# Side-chain substitutions in a minibinder against a GAF domain-containing protein

The surface covered by the binder centred on a loop and an adjoining helix, where aromatic and aliphatic side chains lay among exposed backbone groups. An acidic loop and a tryptophan flanked this patch. It belonged to a GAF domain-containing protein from Rhodobacterales, of which the sequence here may represent one domain.

Target sequence: MFFADLHEDVGGRLFTITVLDRQAGLARRVYSSDPEAYPVSGTKPMAQGAWTQMVIDRGETFVANTVAEFAIYFADHALIESLGCKSALNMPILNDEQVIGTVNVLDEEHYFSPDRVRICQSAIRHRHKELIAVLQALAP

Starting minibinder, 91 residues: PLSEEDKRIYAEALYRIIKEGMTDEERVAFIREHEGAFRRAAEYYGVTYEELLTDKQVRAKALQRLFNDLFPGLGGLDNHAEFERRYREYR

Structure prediction before any mutation:
């Protein structure tokens, strides 16, 4: 499956993909490498706040290399930590300069060095057109 | 199905873990204190109550699954305020 192949290229012990419906203000997880802990779910309202402004509105990559860093933004931070995840990377996926989804990767503390982030971003770029097409087909 | 009475107990555990912090030992103690509710949660998720007490990974996943069921759509990003609002509905 395309998402599983993308996960293999990107890495991370926890890997999820979210698709956005910006017009409706909704988000939906469409892939999870741990569906028991992070199931593919129905739509939810997009959160408002600094993370959304950074990642969704401005299309910027978010990196946190400690639980303390992502705890500011993630309500379930303590549960994420309990699953063995202590770093997070959120890569916005842009189509025509608008964010249509995110690829989300979590791993051990300090996993997302600058080099690791570049590797992850490169994997996304190599599959960009295919990823856009898949996300558009899954959009609400 | 998880009962409304039990959901109040699970929501309290999740709130303390997220907002107040609980050590793993404190989480186990809470589970023991509310044995009935957590035996029912264990059965619901297809694990054992003993695993909830002794296996950190089984416990962590069960707690995440409880979060997903009690606070649907909130797993992940930028949701602190909505978590607070929904927790109040369980009180």
């Amino acid at each position: 499956m395309f998402f599983a192949d993308l996960h293999e290229d990107v890495g991370g012990r926890l890997f999820t993909i979210t698709v956005l419906d910006r017009q409706a203000g909704l988000a939906r997880r469409v892939y999870s490498s741990d569906p028991e802990a992070y199931p593919v779910s129905g739509t939810k309202p997009m959160a408002q706040g600094a993370w959304t402004q950074m990642v969704i509105d401005r299309g910027e990559t978010f990196v946190a290399n400690t639980v303390a860093e992502f705890a500011i933004y993630f309500a379930d931070h303590a549960l994420i930590e309990s699953l063995g995840c202590k770093s997070a990377l959120n890569m916005p996926i842009l189509n025509d300069e608008q964010v249509i989804g995110t690829v989300n990767v979590l791993d051990e503390e300090h996993y997302f060095s600058p080099d690791r982030v570049r590797i992850c971003q490169s994997a996304i770029r190599h599959r960009h057109k295919e990823l856009i097409a898949v996300l558009q087909a899954l959009a609400p | 199905p998880l009962s409304e009475e039990d959901k109040r107990i699970y929501a309290e555990a999740l709130y303390r873990i997220i907002k107040e912090g609980m050590t793993d030992e404190e989480r186990v103690a809470f589970i023991r204190e509310h044995e009935g509710a957590f035996r029912r949660a264990a059965e619901y998720y297809g694990v054992t109550y003993e695993e909830l007490l002794t296996d950190k990974q089984v416990r962590a996943k069960a707690l995440q699954r409880l979060f997903n069921d009690l606070f649907p759509g909130l797993g992940g990003l930028d949701n602190h305020a909505e978590f607070e609002r929904r927790y109040r509905e369980y009180r």

All structures and changes in binding described here were computed, and none was measured in an experiment. Each candidate carried one script-chosen substitution in the binder and was compared with the incumbent, the best design up to that point.

## Candidate 1: p.Lys61Arg

Lys61, in the binder's fifth helix, formed salt bridges with target Asp34 and Glu36. With arginine there, the candidate was predicted to bind more tightly and became the incumbent. Arg61 kept the bridges and lay against Glu36, which also paired with binder Arg65. Arginine's longer reach and broader charged group probably suited the acidic loop.

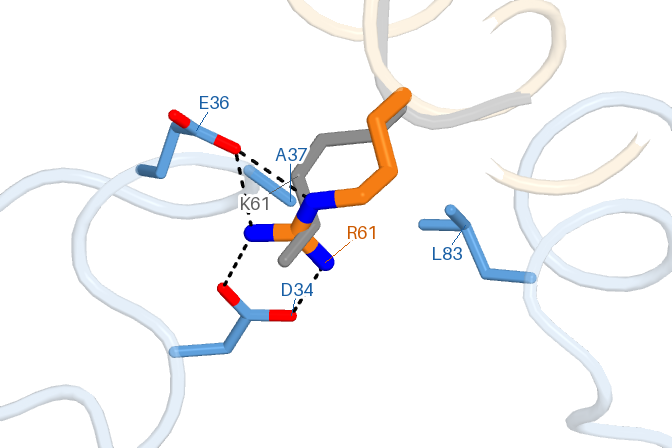
The p.Lys61Arg site, with the old side chain gray, the new one orange, and target Asp34, Glu36, Ala37 and Leu83 blue. Only one of the repeated predictions is pictured each time, with dashes for its possible hydrogen bonds; some don't hold up in repeat predictions, and the text doesn't count them.

## Candidate 2: p.Ile18Glu

Glutamate replaced Ile18 of the first helix, which rested on target Ala75 and hydrogen-bonded through its backbone to target His77. Tighter binding was predicted, and the substitution was kept. Glu18 preserved those contacts, reached target Asp76, and hydrogen-bonded to the backbone of target His77, Ala78 and Leu79. Its carboxylate plausibly capped the start of that helix, where backbone amides lack helical partners.

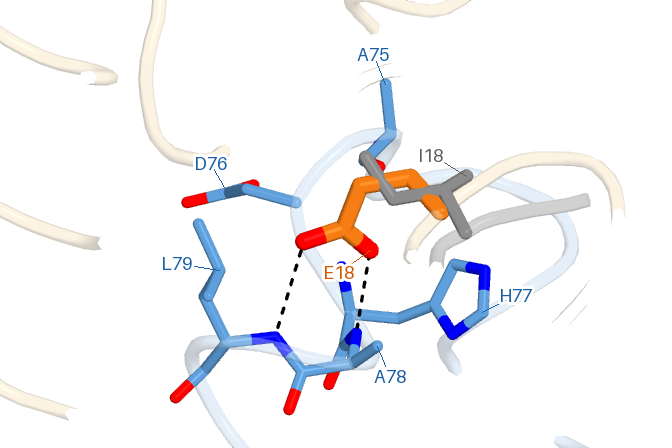
The p.Ile18Glu site beside target Ala75 through Leu79.

## Candidate 3: p.Arg61Asn

Binder Arg61, paired with target Asp34 and Glu36, was changed to asparagine. This candidate was predicted to bind much more weakly and was discarded. Asn61 only grazed the acidic loop, suggesting that a short, neutral amide could not stand in for a long, positively charged side chain.

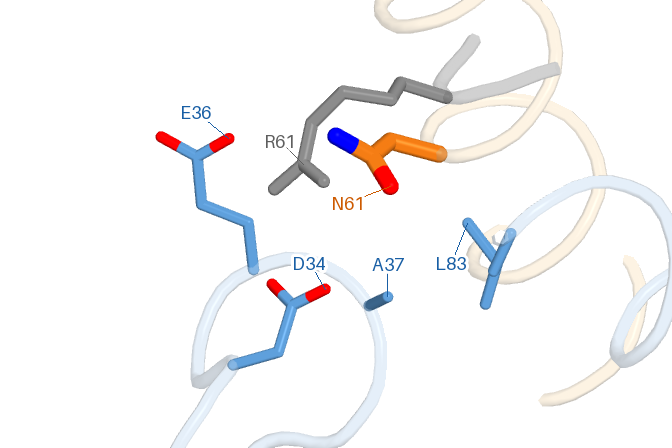
The p.Arg61Asn substitution near target Asp34, Glu36, Ala37 and Leu83.

## Candidate 4: p.His80Tyr

His80, in the binder's sixth helix, hydrogen-bonded to the backbone of target Ala71 and Ile72 and lay against target Tyr73, Phe74 and Ala75. Tyrosine weakened predicted binding, so histidine stayed. Tyr80 nevertheless made extensive contact, including hydrogen bonds to target His77 and the backbone of Ala71 and Phe74. The larger ring may have disturbed nearby binder Asp78, which lost contact with target Ala47 and its hydrogen bond to target Thr52.

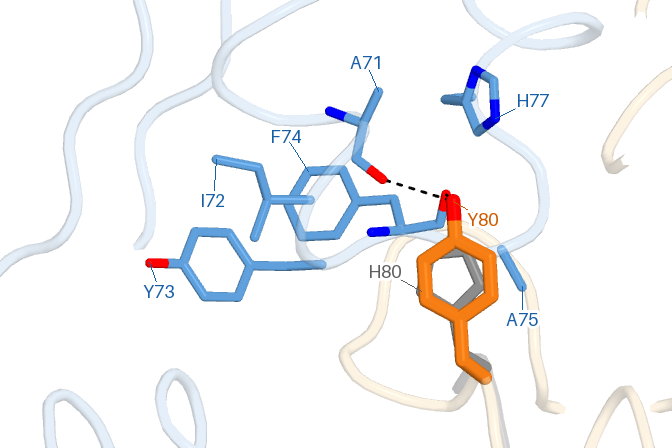
The p.His80Tyr site with target Ala71 through Ala75 and His77.

## Candidate 5: p.Arg65Asn

Asparagine replaced Arg65 of the fifth helix, which made only slight contact with target Glu36 in the incumbent's model. Predicted binding fell sharply, and the incumbent stood. Asn65 skimmed target Glu36 and Ala37, while binder Gln64 and Asn68 lost their packing against target Leu79 and Pro39, respectively. Removing positive charge near the acidic loop may have mattered, although the direct contacts did not explain so large an effect.

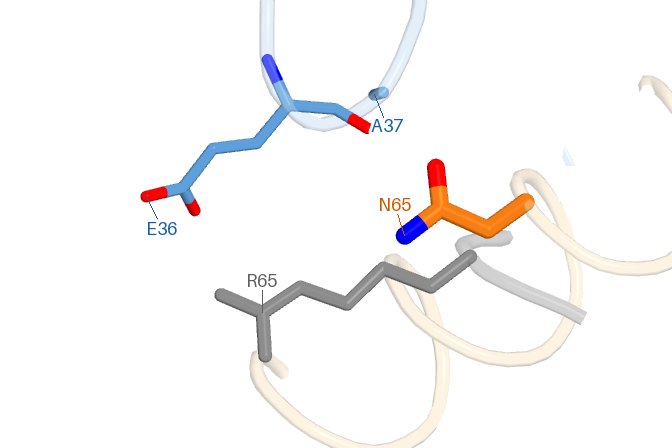
The p.Arg65Asn substitution beside target Glu36 and Ala37.

## Candidate 6: p.Gln64Met

Binder Gln64, also in the fifth helix, sat among target Ala37, Tyr38, Leu79 and Leu83. The methionine variant was predicted to bind more tightly and took over as incumbent. Met64 retained these neighbours and added target Ile80. A flexible, nonpolar side chain probably matched this largely hydrophobic pocket better than an amide, which is costly to remove from water.

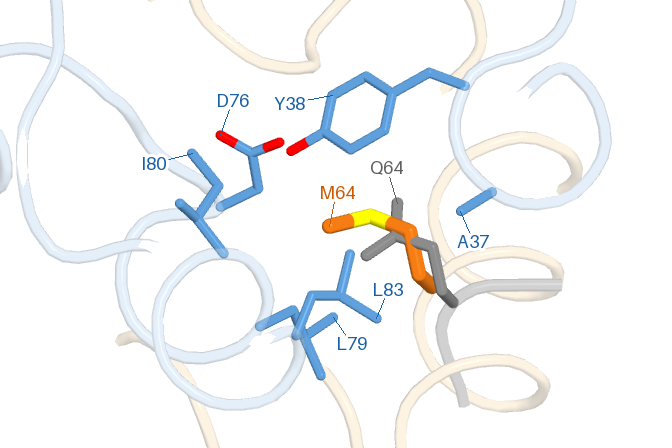
The p.Gln64Met site among target Ala37, Tyr38, Asp76, Leu79, Ile80 and Leu83.

## Candidate 7: p.Arg61Gln

Glutamine took the place of binder Arg61, the salt-bridge partner of target Asp34 and Glu36. The prediction was for weaker binding, and arginine was retained. Gln61 made only marginal contact with those acids and target Leu83. Glutamine can donate hydrogen bonds, but that apparently did not compensate for the missing charge.

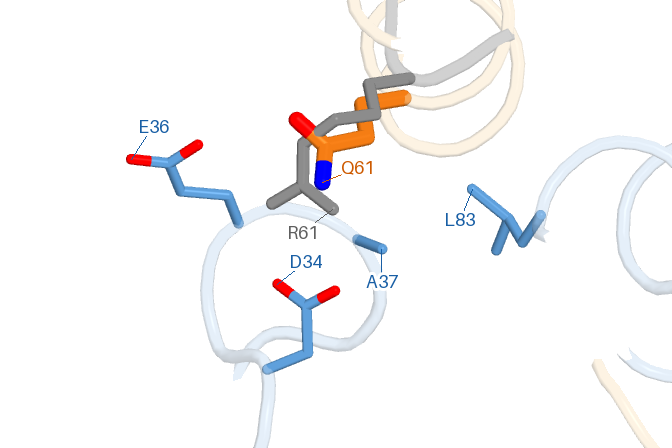
The p.Arg61Gln site with target Asp34, Glu36, Ala37 and Leu83.

## Candidate 8: p.Gly76Ser

Gly76, in the binder loop between the fifth and sixth helices, hydrogen-bonded through its backbone to target Asp76. With serine, the candidate was predicted to bind about as tightly as the incumbent, which stayed. Ser76 merely brushed target Trp51, Phe74 and Asp76. The hydrogen bond disappeared, as did a salt bridge between binder Arg65 and target Glu36, suggesting that neither was decisive.

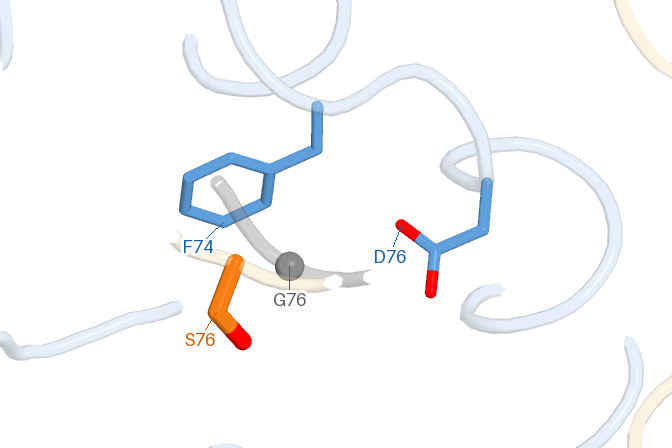
The p.Gly76Ser substitution beside target Phe74 and Asp76.

## Candidate 9: p.Arg61Ala

Binder Arg61, with its bridges to target Asp34 and Glu36, was exchanged for alanine. The candidate was predicted to bind more weakly and was set aside. Ala61 scarcely reached target Leu83 and made no salt bridge. A methyl group is unlikely to cause crowding, so lost charge pairing was the simpler explanation.

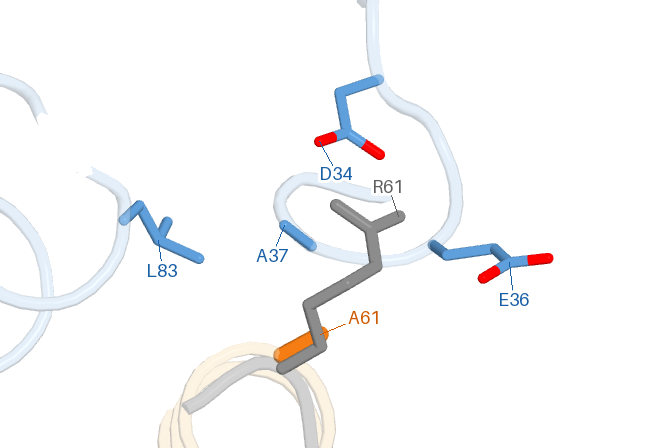
The p.Arg61Ala site near target Asp34, Glu36, Ala37 and Leu83.

## Candidate 10: p.Gly73Trp

Tryptophan replaced Gly73, a binder loop residue whose backbone hydrogen-bonded to target Lys44. Much weaker binding was predicted, and glycine remained. Trp73 lost that bond and hardly met target Pro45. Farther away, binder Arg27 lost its bond to target Ser82, and binder Leu63 its packing against target Leu79. The loop may have needed glycine's small size or unusual backbone freedom to seat the binder.

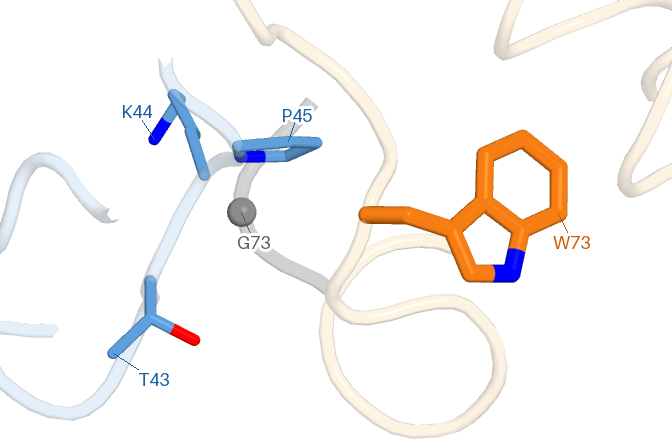
The p.Gly73Trp substitution beside target Thr43, Lys44 and Pro45.

## Candidate 11: p.His80Asp

Binder His80, which lay along target Ala71 through Ala75, was changed to aspartate. Predicted affinity declined, leaving the incumbent in place. Asp80 found no lasting partner, and binder Asp78 lost its packing against target Trp51 and Tyr73. Together with the tyrosine result, this suggested a site suited to a compact ring able to donate hydrogen bonds to backbone carbonyls.

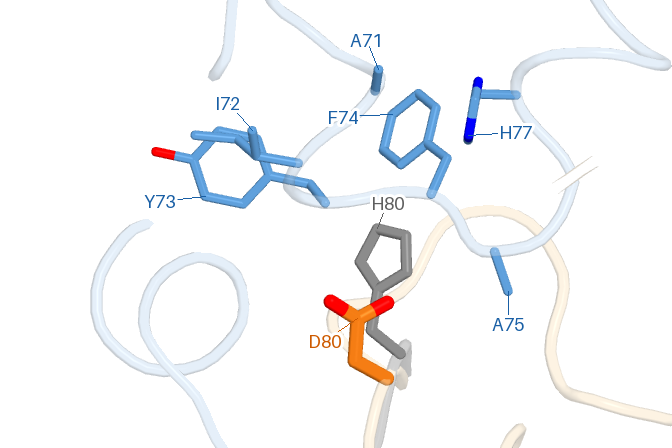
The p.His80Asp site with target Ala71 through Ala75 and His77.

## Candidate 12: p.Glu18Val

Valine replaced binder Glu18, which contacted target Ala75 through Leu79 and hydrogen-bonded to the backbone at the start of the target helix. The candidate was predicted to bind far more weakly and was dropped. Val18 kept only the contacts that isoleucine had made, with target Ala75 and His77. This supported the inference that the carboxylate supplied a helix cap that neither hydrocarbon could provide.

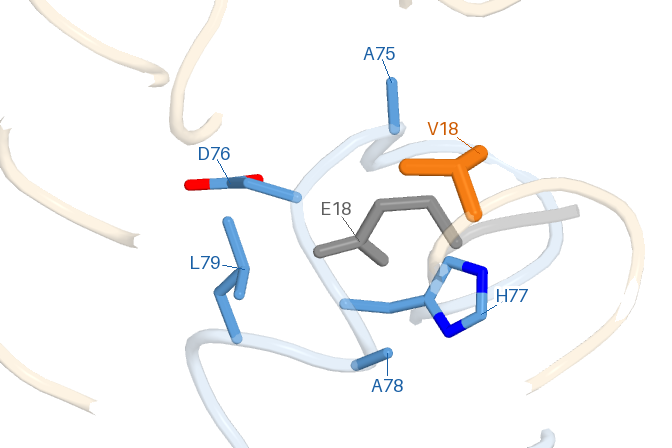
The p.Glu18Val substitution beside target Ala75 through Leu79.

## Candidate 13: p.Arg27Val

Arg27, in the binder's second helix, hydrogen-bonded to target Ser82. Substituting valine gave weaker predicted binding, and the change was not kept. Val27 had no persistent contact with the target, presumably because it lacked both the length to span the gap and a polar group to meet the serine hydroxyl.

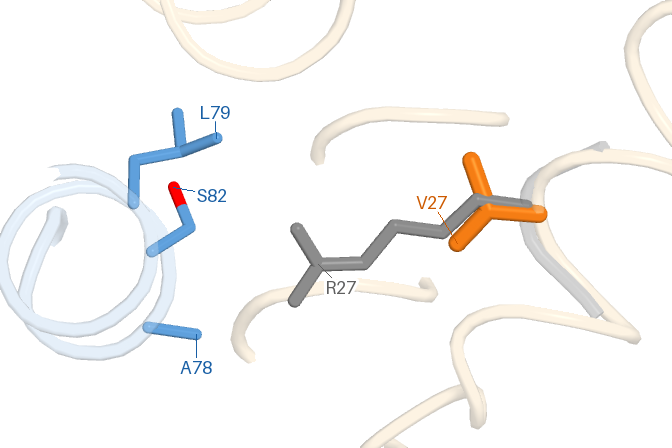
The p.Arg27Val site near target Ala78, Leu79 and Ser82.

## Candidate 14: p.Asp78Trp

Asp78, in the binder loop, hydrogen-bonded to the backbone of target Trp51 and nestled against that residue and target Tyr73. With tryptophan in its place, predicted binding weakened greatly, so aspartate stayed. Trp78 touched target Trp51, Tyr73, Phe74 and Asn90 but lost the hydrogen bond. Despite its aromatic surroundings, the position appeared to need a small hydrogen-bond acceptor more than additional nonpolar surface.

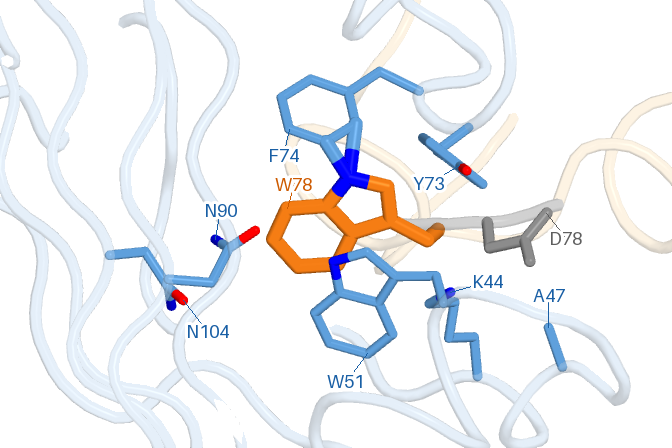
The p.Asp78Trp site among target residues including Trp51, Tyr73, Phe74 and Asn90.

## Candidate 15: p.Ile17Phe

Phenylalanine replaced Ile17 of the first helix, which leaned on target Leu79. The candidate was predicted to bind much more weakly and was not carried forward. Phe17 lost that contact and only skirted target Ala78. The rigid, flat ring probably could not fit where the branched aliphatic side chain had, although both are hydrophobic.

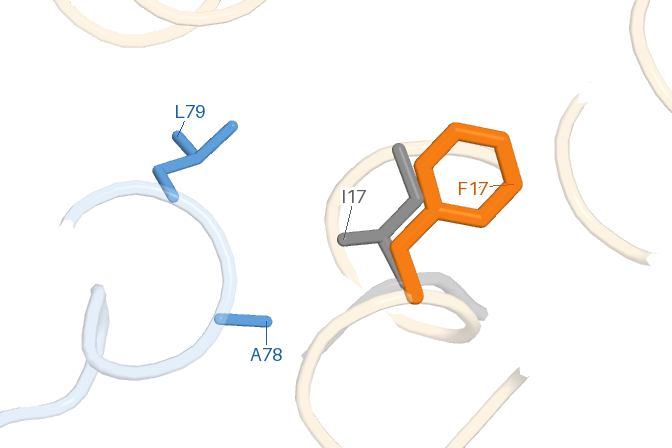
The p.Ile17Phe substitution beside target Ala78 and Leu79.

## Candidate 16: p.Leu74His

Leu74, in the binder loop, made glancing contact with target Lys44. The histidine variant was predicted to bind more tightly and became the incumbent. His74 settled against target Thr18, Ala27 and Arg29, hydrogen-bonded to Thr18, and formed a backbone-to-backbone bond with target Pro45. Anchoring the loop on the target's strands seemingly outweighed losses elsewhere, including the bridge from binder Arg61 to target Glu36.

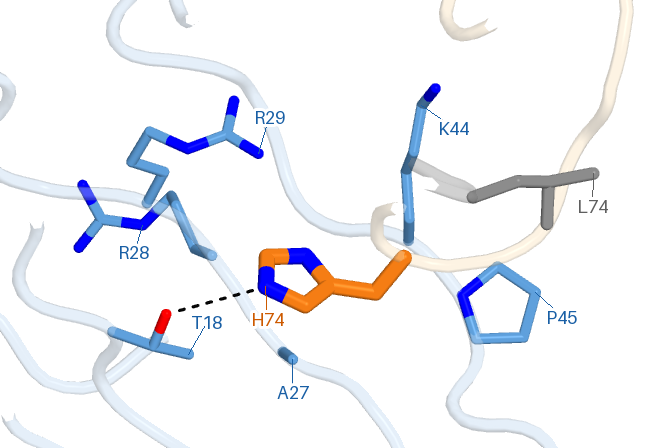
The p.Leu74His site with target Thr18, Ala27, Arg28, Arg29, Lys44 and Pro45.

## Candidate 17: p.Arg61Gly

Glycine replaced binder Arg61, which now bridged to target Asp34 and rested against target Glu36 and Ala37. Binding was predicted to weaken, and the incumbent held. Gly61 had only a faint contact with target Leu83. Lost charge and reach could account for every neutral replacement here, but the contacts did not explain the larger penalty for asparagine, tested in an earlier incumbent.

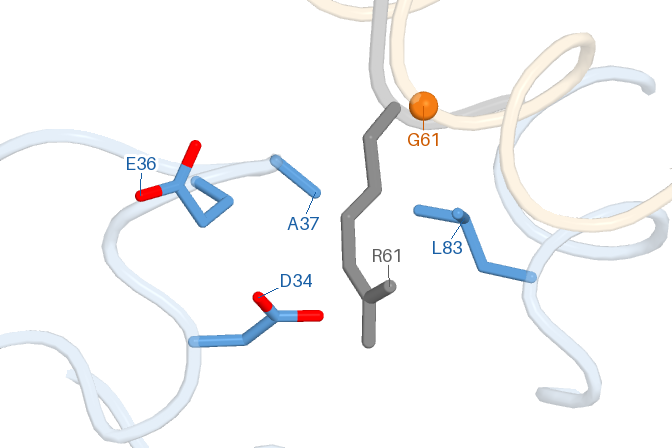
The p.Arg61Gly site near target Asp34, Glu36, Ala37 and Leu83.

## Candidate 18: p.Phe83Tyr

Phe83, in the binder's sixth helix, lay against target Ala75. Tyrosine there was predicted to make binding far weaker, and phenylalanine was kept. Tyr83 still touched Ala75, so the local contacts offered no explanation. The added hydroxyl may have shifted the binder, since the losses elsewhere included hydrogen bonds from binder Asn68 and Asp78 to target Lys44 and Gly49, respectively.

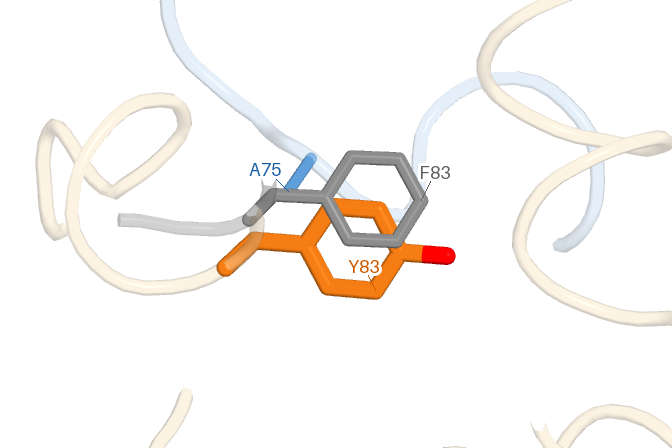
The p.Phe83Tyr substitution beside target Ala75.

## The resulting design and the target's preferences

Candidate 16 was the best design overall, combining p.Ile18Glu, p.Lys61Arg, p.Gln64Met and p.Leu74His. It was predicted to bind far more tightly than the starting design, and its interface was modelled with confidence.

Final sequence: PLSEEDKRIYAEALYRIEKEGMTDEERVAFIREHEGAFRRAAEYYGVTYEELLTDKQVRARALMRLFNDLFPGHGGLDNHAEFERRYREYR

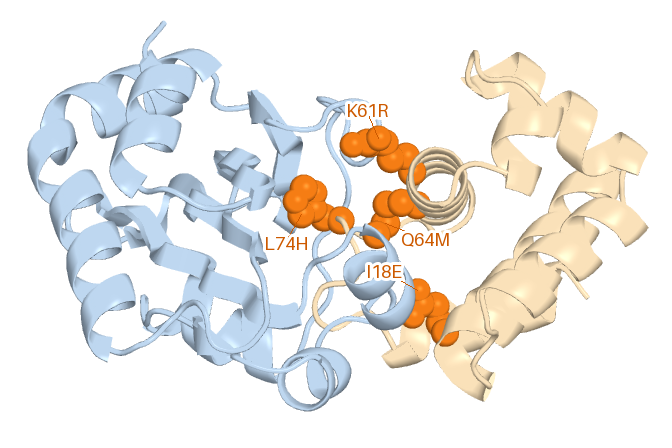
The whole final complex, with the target pale blue, the binder pale orange, and side chains that differ from the start as orange spheres.

Around the target helix, the predictions favored nonpolar packing bordered by hydrogen bonds. Binder Met64 sat among target Tyr38, Leu79 and Ile80, and binder Ile17 also met Leu79, as did the untested binder residues Leu63 and Phe67. Binder Glu18 offered a carboxylate to the start of that helix, while binder Arg27 reached target Ser82. Opposite the acidic loop, long, positively charged arginines were preferred at binder positions 61 and 65.

In the binder's loop and sixth helix, the predictions favored glycine at 73, histidine at 74 against the target's strands, aspartate at 78 and histidine at 80 to engage the target's backbone, and phenylalanine at 83. They disfavored neutral replacements at 61 and 65, aliphatic residues at 18 and 27, aspartate at 80, and the bulkier aromatics tried at 17, 73, 78, 80 and 83, even where a larger ring touched more of the target.